# Mutating an antibody Fv against a bacterial Ig-like domain-containing protein

The surface this Fv covered, on a bacterial Ig-like domain-containing protein, was made of β-strands and adjoining loops, with a mix of aromatic, aliphatic and charged side chains.

Target: MASCKVYVNVMAEFTKDGRLLPRSFIWKDGQVYEIQRVTDVRRAASLKAGGVGIRYTCIVNGRESHLFYEDNNMWFVEER

Starting Fv: VH: EVTLKESGPALVKPTQTLTLTCTFSGFSEDSEFYTAGWIRQPPGKALEWLANIQDNDSKDYNPSLKNRLTISKDTSKNQVVLTMTNMDPVDTATYYCARSSLGEGLVWGQGTMVTVSS VL: DIQMTQSPSSLSASVGDRVTITCLASEDIIIVLAWYQQKPGKAPKLLIYAASSLESGVPSRFSGSGSGTDYTLTISSLQPEDFATYYCQQKISKHRTFGGGTKVEIK

Co-folded model of the target and the binder:
């Protein structure tokens, strides 16, 4: 069945042109992982756990990861 | 089931160079992105961070010790190595390695006691 | 470097007591703070990360709080196995620093 939501603390930037961009997050090892860049931003109408959110496709340590932002201002990563 | 094992001498004389090796075992093959590092603890005293190295070879050192420390890795042997020059009796401590990764989280070694004395 | 000032350095308490340990950072660390438990002869064990997130397998009597420069670890009902030394650590900068530790002794 599948992905498990892991809620994470995110440091994000609200840009002067009106975007919300995640910049880093704190993982379960207590370490800050920096988001090297955001390559895609889209509505995640098909989130498996339900709810409406925005999926950010991020490069972290050279690997692609998805970071989800929910309407309640919470952020999560899907862990498989 | 991921483990870290510190190895190196238990006794070092003043002025000598200490070399410690941390060997990773039991980690999954997809644990390619990690930060490993060294922390020491003198008997009865607080933990002190020494150095970190990332899998991409990015390195950071405790600034009060930077001129005495070198951290490196040997990917083929799954090892991270710390070298500390000009050892002094005040450097007597238990030396731990620790590793952080997205896959395994934070793992500590058991520590190795290093005594610096004549 | 960011200095971490931990208090008290030691305390004695009875089983069942509420224990509170504080950690002050010399500058804002934006909740990037971890709490460790260390028993004699053992490596530290991560209890809490990101100031308030409980590590998997850690009993719920442990909790963390705080923001900015002021952080607190609380043990709501002290147990005999909680005899240990506790450390905070900031991980906001690449130059990690630990607090001085708090030794918790059971009366």
């Amino acid at each position: 069945m599948a992905s498990c939501k892991v809620y994470v603390n995110v440091m994000a930037e609200f840009t002067k042109d009106g975007r919300l961009l995640p910049r880093s997050f704190i993982w379960k090892d207590g370490q800050v992982y920096e988001i090297q860049r955001v390559t895609d931003v889209r509505r995640a109408a098909s989130l498996k756990a339900g709810g409406v959110g925005i999926r950010y496709t991020c490069i972290v340590n050279g690997r692609e990861s998805h970071l989800f932002y929910e309407d309640n201002n919470m952020w999560f990563v899907e862990e498989r | 089931e991921v483990t870290l094992k510190e190895s190196g001498p238990a006794l070092v004389k003043p002025t000598q160079t200490l070399t410690l090796t941390c060997t990773f075992s039991g980690f999954s093959e997809d644990s390619e992105f990690y930060t490993a590092g060294w922390i020491r603890q003198p008997p009865g005293k607080a933990l002190e961070w020494l150095a970190n190295i990332q899998d991409n070879d990015s390195k950071d050192y405790n600034p009060s010790l930077k001129n005495r420390l070198t951290i490196s890795k040997d990917t083929s042997k799954n090892q991270v190595v710390l070298t500390m020059t000009n050892m002094d009796p005040v450097d007597t401590a238990t030396y731990y390695c620790a590793r952080s990764s997205l896959g395994e989280g934070l793992v500590w070694g058991q520590g190795t006691m290093v005594t610096v004395s004549s | 470097d960011i200095q971490m000032t931990q208090s008290p350095s030691s305390l004695s308490a009875s089983v069942g007591d509420r224990v509170t340990i504080t950690c002050l950072a010399s500058e804002d660390i934006i909740i990037v703070l971890a709490w460790y438990q260390q028993k004699p002869g053992k490596a530290p064990k991560l209890l809490i990360y990101a100031a308030s997130s409980l590590e998997s397998g850690v009993p719920s009597r442990f909790s963390g709080s705080g923001s900015g420069t002021d952080y607190t670890l609380t043990i709501s009902s002290l147990q005999p196995e909680d005899f240990a030394t506790y450390y905070c650590q900031q991980k906001i900068s690449k130059h990690r620093t630990f607090g001085g530790g708090t030794k918790v002794e059971i009366k």

All structures here were modelled, and all binding effects were computed from them rather than measured. Each candidate was built from, and compared with, the best design so far, called the reference. Antibody residues are marked heavy or light, and all others belong to the target. Numbering runs sequentially along each chain, not by an antibody scheme.

## Light Ile31→Val, Val32→Ile and Ala50→Lys

Combining light Ile31→Val, Val32→Ile and Ala50→Lys gave far lower predicted affinity. All three original side chains had rested against target Ile26, and the mutant could not be placed reliably. A lysine may have suited that hydrophobic spot poorly, but no mutation was tested alone.

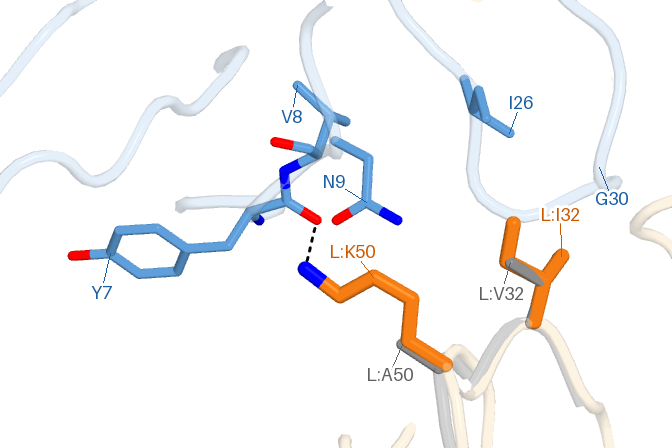
Light Ala50→Lys and Val32→Ile near target Asn9 and Ile26, with the old binder overlaid on the new pose (old side chains gray, new ones orange, target residues blue). Throughout, dashed lines are the polar contacts of just the one model drawn; the text follows the consensus of the predictions, so the two can differ.

## Heavy Ser100→Arg

Heavy Ser100→Arg made binding far less likely, by the model. This CDR-H3 serine had sat against target Asp29, and with arginine no dependable pose emerged. Although the charges were complementary, there was probably too little room for the long side chain.

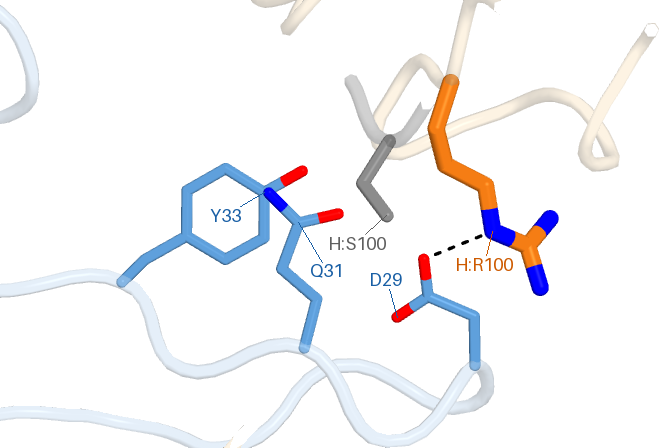
Heavy Ser100→Arg beside target Asp29, Gln31 and Tyr33.

## Light Lys91→Gly

With light Lys91→Gly, predicted affinity was far higher, and this candidate became the reference. The CDR-L3 lysine had touched target Gly30 and hydrogen-bonded to the Asp29 backbone. Glycine instead bonded to Gly30, backbone to backbone, suggesting that removing the side chain let the main chains meet.

The pose also shifted. Heavy Phe33 gained contact with target Phe25, Tyr33 and Val60, while heavy Thr35 and heavy Leu102 lost their hydrogen bonds to target Gln31 and Trp27, respectively.

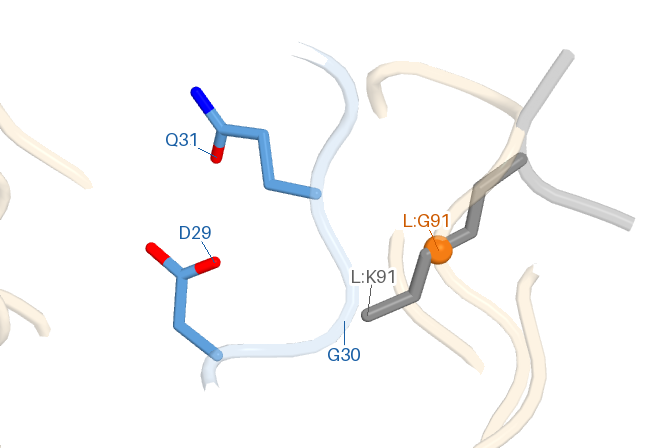
Light Lys91→Gly with target Asp29, Gly30 and Gln31.

## Light Arg96→Leu

Light Arg96→Leu raised predicted affinity and was carried forward. Leucine kept this CDR-L3 position against target Gln31 but gave up arginine's hydrogen bond to it. Meanwhile, light Gln89 gained hydrogen bonds to the backbone of target Asp29 and Gly30. The smaller, neutral residue may have let that turn settle more snugly.

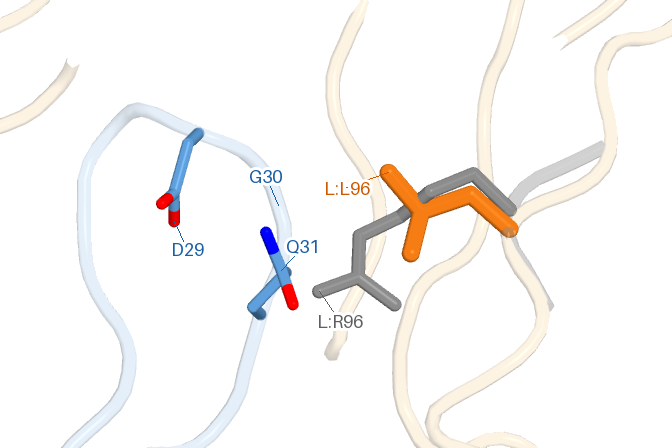
Light Arg96→Leu near target Asp29, Gly30 and Gln31.

## Heavy Ser28→Ala and Leu102→Asp, light Glu55→Leu

The model rated a candidate with heavy Ser28→Ala, heavy Leu102→Asp and light Glu55→Leu far less likely to bind. Heavy Leu102 had nestled against target Phe25, Trp27 and Val77. In a shifted pose, the aspartate made a backbone hydrogen bond to target Lys28 but lay near the similarly negative Glu79.

Light Leu55 lost the glutamate's salt bridge to target Lys28, and heavy Ala28 lost a faint contact with Arg80. Poorer packing and charge pairing were both plausible causes, though their shares could not be separated.

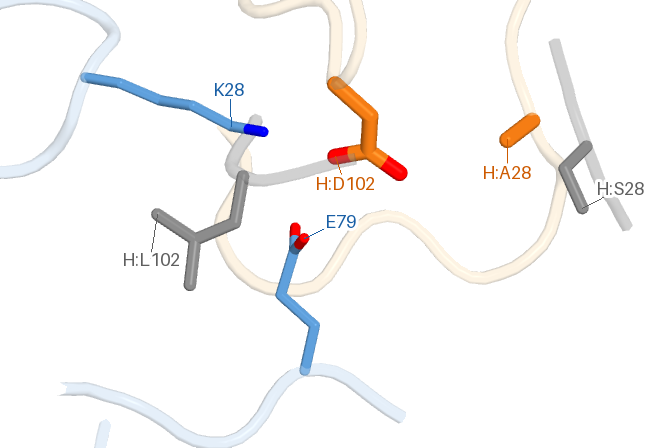
Heavy Leu102→Asp and Ser28→Ala with target Lys28 and Glu79, the old binder overlaid on the new pose.

## Heavy Leu102→Val and Gly105→Asn, light Leu96→Tyr

Predicted affinity fell steeply with heavy Leu102→Val, heavy Gly105→Asn and light Leu96→Tyr. In the reference, these positions had respectively covered the target's Trp27 patch, made a backbone hydrogen bond to Glu79 and touched Gln31. The new pose was too uncertain to show what had given way.

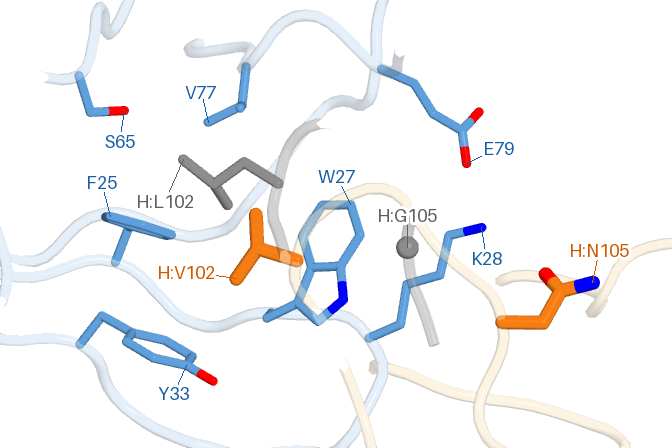
Heavy Leu102→Val and Gly105→Asn with target Phe25, Trp27, Val77 and Glu79.

## Heavy Ser100→Gly

Heavy Ser100→Gly left the Fv far less likely to bind, by the model. In this reference, the serine hydrogen-bonded to target Trp27 and Asp29. Glycine only grazed Asp29, and light Gln89 also lost its bond to that residue's backbone. Taken with the arginine result, this suggested a need for a side chain both small and polar.

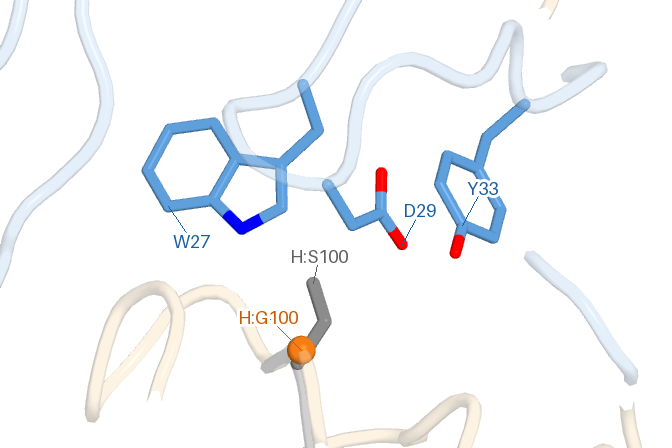
Heavy Ser100→Gly beside target Trp27, Asp29 and Tyr33.

## Heavy Leu102→Val

On its own, heavy Leu102→Val lowered predicted affinity. Valine still met target Phe25, Trp27 and Val77, so the contacts did not explain the drop. Its shorter, β-branched shape may have fitted them less well.

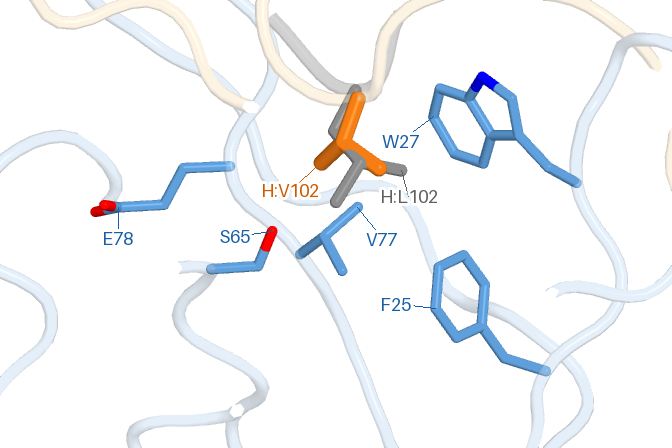
Heavy Leu102→Val with target Phe25, Trp27 and Val77.

## Light Gly91→His

Binding became far less likely in the model after light Gly91→His. Where glycine had bonded to the backbone of target Gly30, histidine yielded no trustworthy pose. Like the original lysine, its ring probably obstructed a close approach.

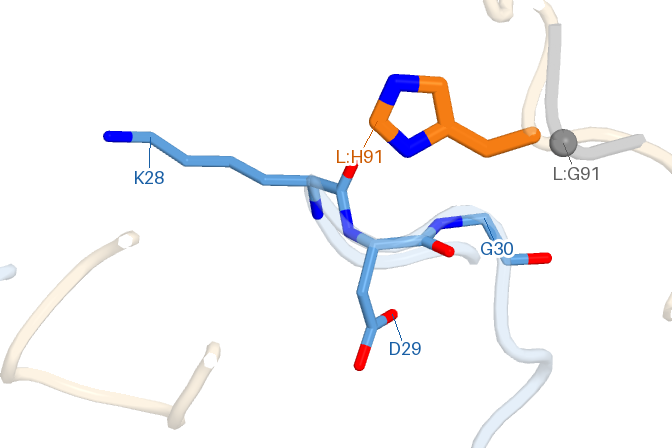
Light Gly91→His near target Lys28, Asp29 and Gly30, the old binder overlaid on the new pose.

## Light Ser53→Arg

Light Ser53→Arg left predicted affinity about the same and was not kept. The CDR-L2 serine had brushed target Asn9, whereas arginine hydrogen-bonded to it and lay against Tyr7 and Val8. The cost of ordering a flexible side chain may have offset those contacts.

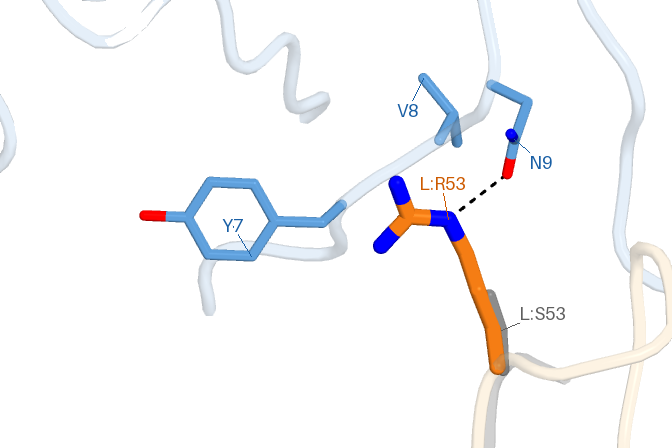
Light Ser53→Arg beside target Tyr7, Val8 and Asn9.

## Heavy Asp30→Gly, Ser31→Val and Leu106→Gly

Together, heavy Asp30→Gly, Ser31→Val and Leu106→Gly gave much lower predicted affinity, with no reliable pose. The two CDR-H1 residues had hardly engaged the target, while heavy Leu106 had leaned on target Lys28 and Asp29. Losing the leucine was the natural suspect, but it was not tested separately.

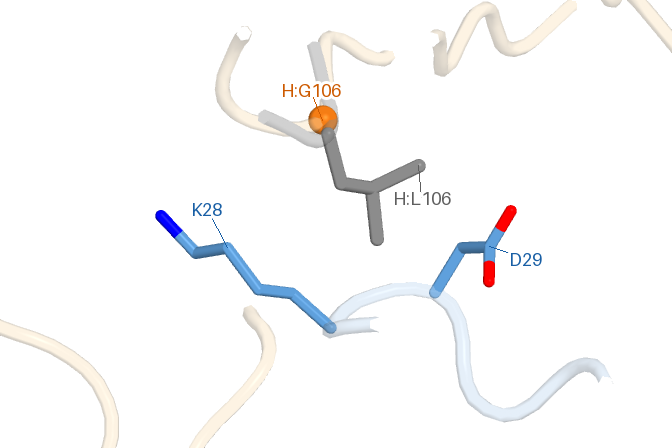
Heavy Leu106→Gly with target Lys28 and Asp29.

## Heavy Gly103→Ala

By the model, heavy Gly103→Ala was about as likely to bind as the reference, which stayed in place. Alanine preserved the main-chain hydrogen bond with target Arg80 and added packing against it. The methyl group seemed tolerated but unnecessary.

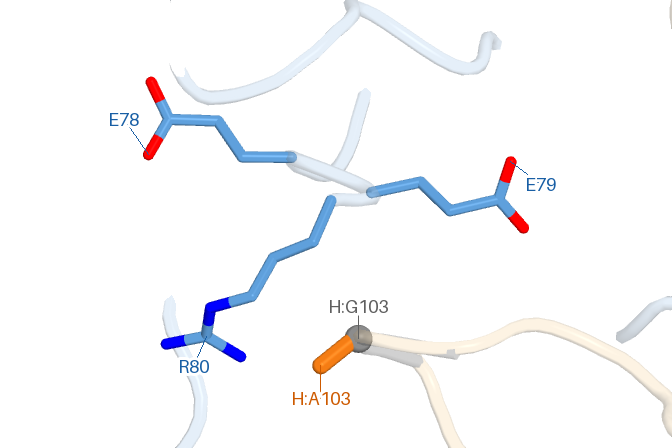
Heavy Gly103→Ala near target Glu78, Glu79 and Arg80.

## Heavy Phe33→Leu

Heavy Phe33→Leu sharply reduced predicted affinity. The CDR-H1 ring had spanned target Phe25, Tyr33, Val60, Asn61 and Arg63, but leucine reached only Val60 and Asn61. Hydrophobicity alone apparently could not replace a broad aromatic face.

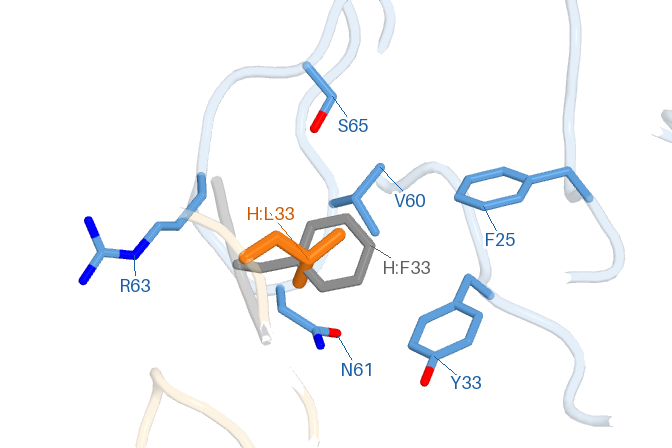
Heavy Phe33→Leu with target Phe25, Tyr33, Val60, Asn61 and Arg63.

## Heavy Ser28→Lys

Predicted affinity was essentially unchanged by heavy Ser28→Lys, and the reference stood. Serine had only skimmed target Arg80, and lysine put a like charge near it. Solvent may have screened the repulsion at this peripheral position.

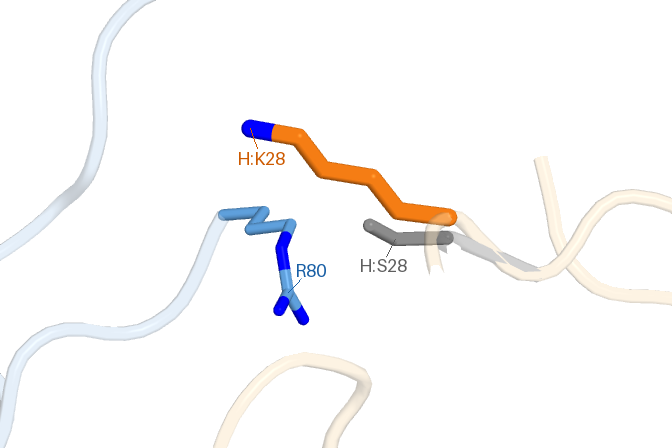
Heavy Ser28→Lys near target Arg80.

## Heavy Ser28→Trp, Asp30→Lys and Glu104→Asp

The candidate with heavy Ser28→Trp, Asp30→Lys and Glu104→Asp was more likely to bind, by the model, and became the reference. Heavy Trp28 grazed target Arg80 as serine had, heavy Lys30 picked up a faint contact with Arg63, and heavy Asp104 kept the salt bridge to Arg80.

Elsewhere, packing was lost between heavy Phe33 and target Phe25, and between heavy Asp55 and target Arg63. These changes did not account for the gain, and no single mutation could be credited.

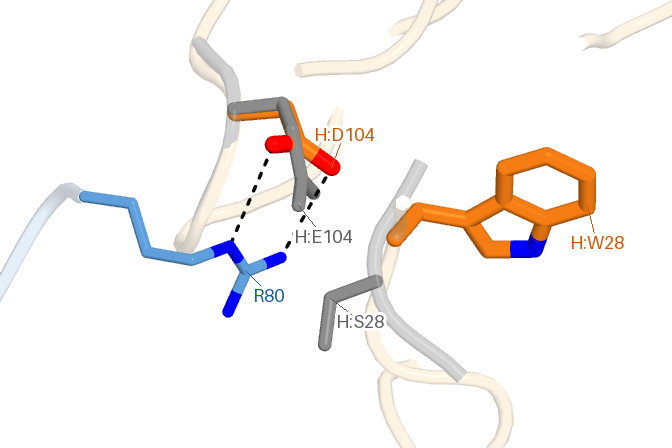
Heavy Glu104→Asp and Ser28→Trp with target Arg80.

## Heavy Phe33→Trp and Ser100→Met, light Val32→Tyr

Heavy Phe33→Trp, heavy Ser100→Met and light Val32→Tyr produced far lower predicted affinity. Previously, the phenylalanine had covered target Tyr33, Val60 and Arg63, the serine had bonded to Trp27 and Asp29, and the valine had met Ile26, Gln31 and Val32. No convincing pose remained. Every replacement was larger and methionine lacked the hydroxyl, so crowding and lost hydrogen bonds were both possible.

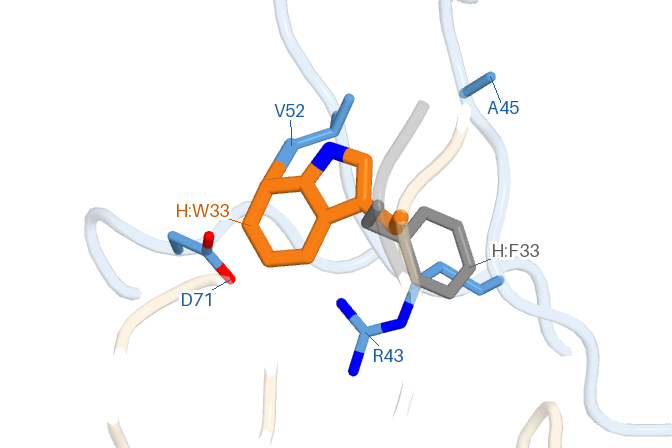
Heavy Phe33→Trp with target Arg43, Ala45, Val52 and Asp71, the old binder overlaid on the new pose.

## Heavy Leu102→Tyr

With heavy Leu102→Tyr, the model found binding far less likely. Tyrosine retained contact with target Phe25, Trp27 and Val77 and also reached Ser65. Heavy Asp55 regained packing against target Arg63, but heavy Leu106 came off Lys28. The contacts did not clearly explain so large a loss, though valine's result also hinted that this patch favored leucine's particular shape.

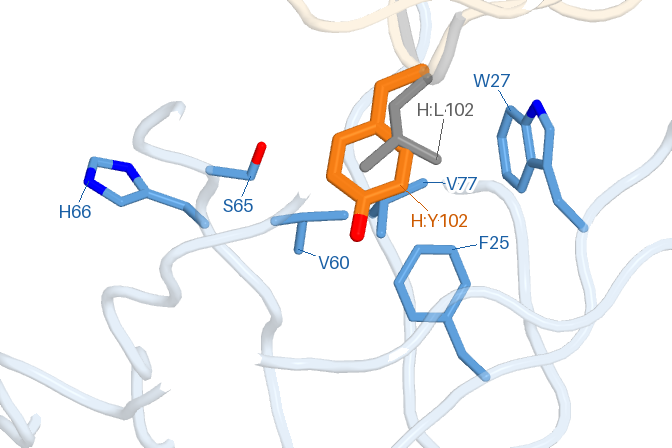
Heavy Leu102→Tyr with target Phe25, Trp27, Ser65 and Val77.

## The resulting Fv and the target's preferences

The best design carried light Lys91→Gly and Arg96→Leu, plus heavy Ser28→Trp, Asp30→Lys and Glu104→Asp. Its predicted affinity was far higher than the starting Fv's, and its interface was modelled with confidence.

Final Fv: VH: EVTLKESGPALVKPTQTLTLTCTFSGFWEKSEFYTAGWIRQPPGKALEWLANIQDNDSKDYNPSLKNRLTISKDTSKNQVVLTMTNMDPVDTATYYCARSSLGDGLVWGQGTMVTVSS VL: DIQMTQSPSSLSASVGDRVTITCLASEDIIIVLAWYQQKPGKAPKLLIYAASSLESGVPSRFSGSGSGTDYTLTISSLQPEDFATYYCQQGISKHLTFGGGTKVEIK

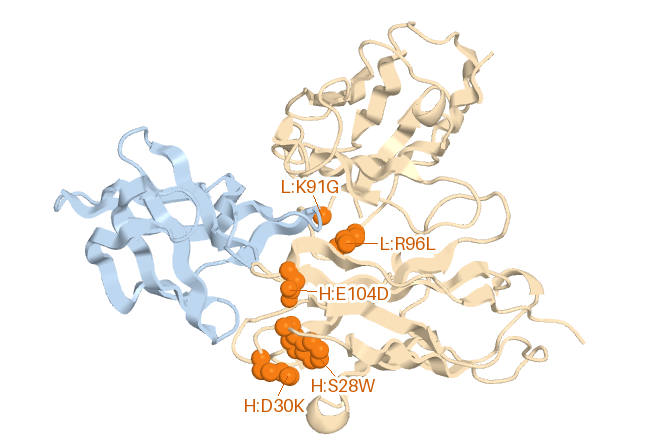
The whole final complex, with the target pale blue, the binder pale orange and side chains that differ from the start as orange spheres.

The predictions favored a close fit around the target's turn from Trp27 to Gln31. That meant glycine at light 91 for backbone pairing, leucine over arginine at light 96, and a small, hydrogen-bonding serine at heavy 100. On the neighboring hydrophobic surface, they favored phenylalanine at heavy 33 and leucine at heavy 102.

Other contacts were mutated only in groups, so their importance was less certain. Aliphatic residues at light 31, 32 and 50 covered target Ile26, and heavy Leu106 lay against Lys28 and Asp29. Acidic residues at light 55 and heavy 104 paired with target Lys28 and Arg80, respectively.

Extra contacts from light 53 or heavy 103 brought no predicted benefit. The changes to avoid, by the model, were bulk at light 91 or heavy 100, loss of the heavy Ser100 hydroxyl or heavy Phe33 ring, and a smaller or aromatic substitute for heavy Leu102.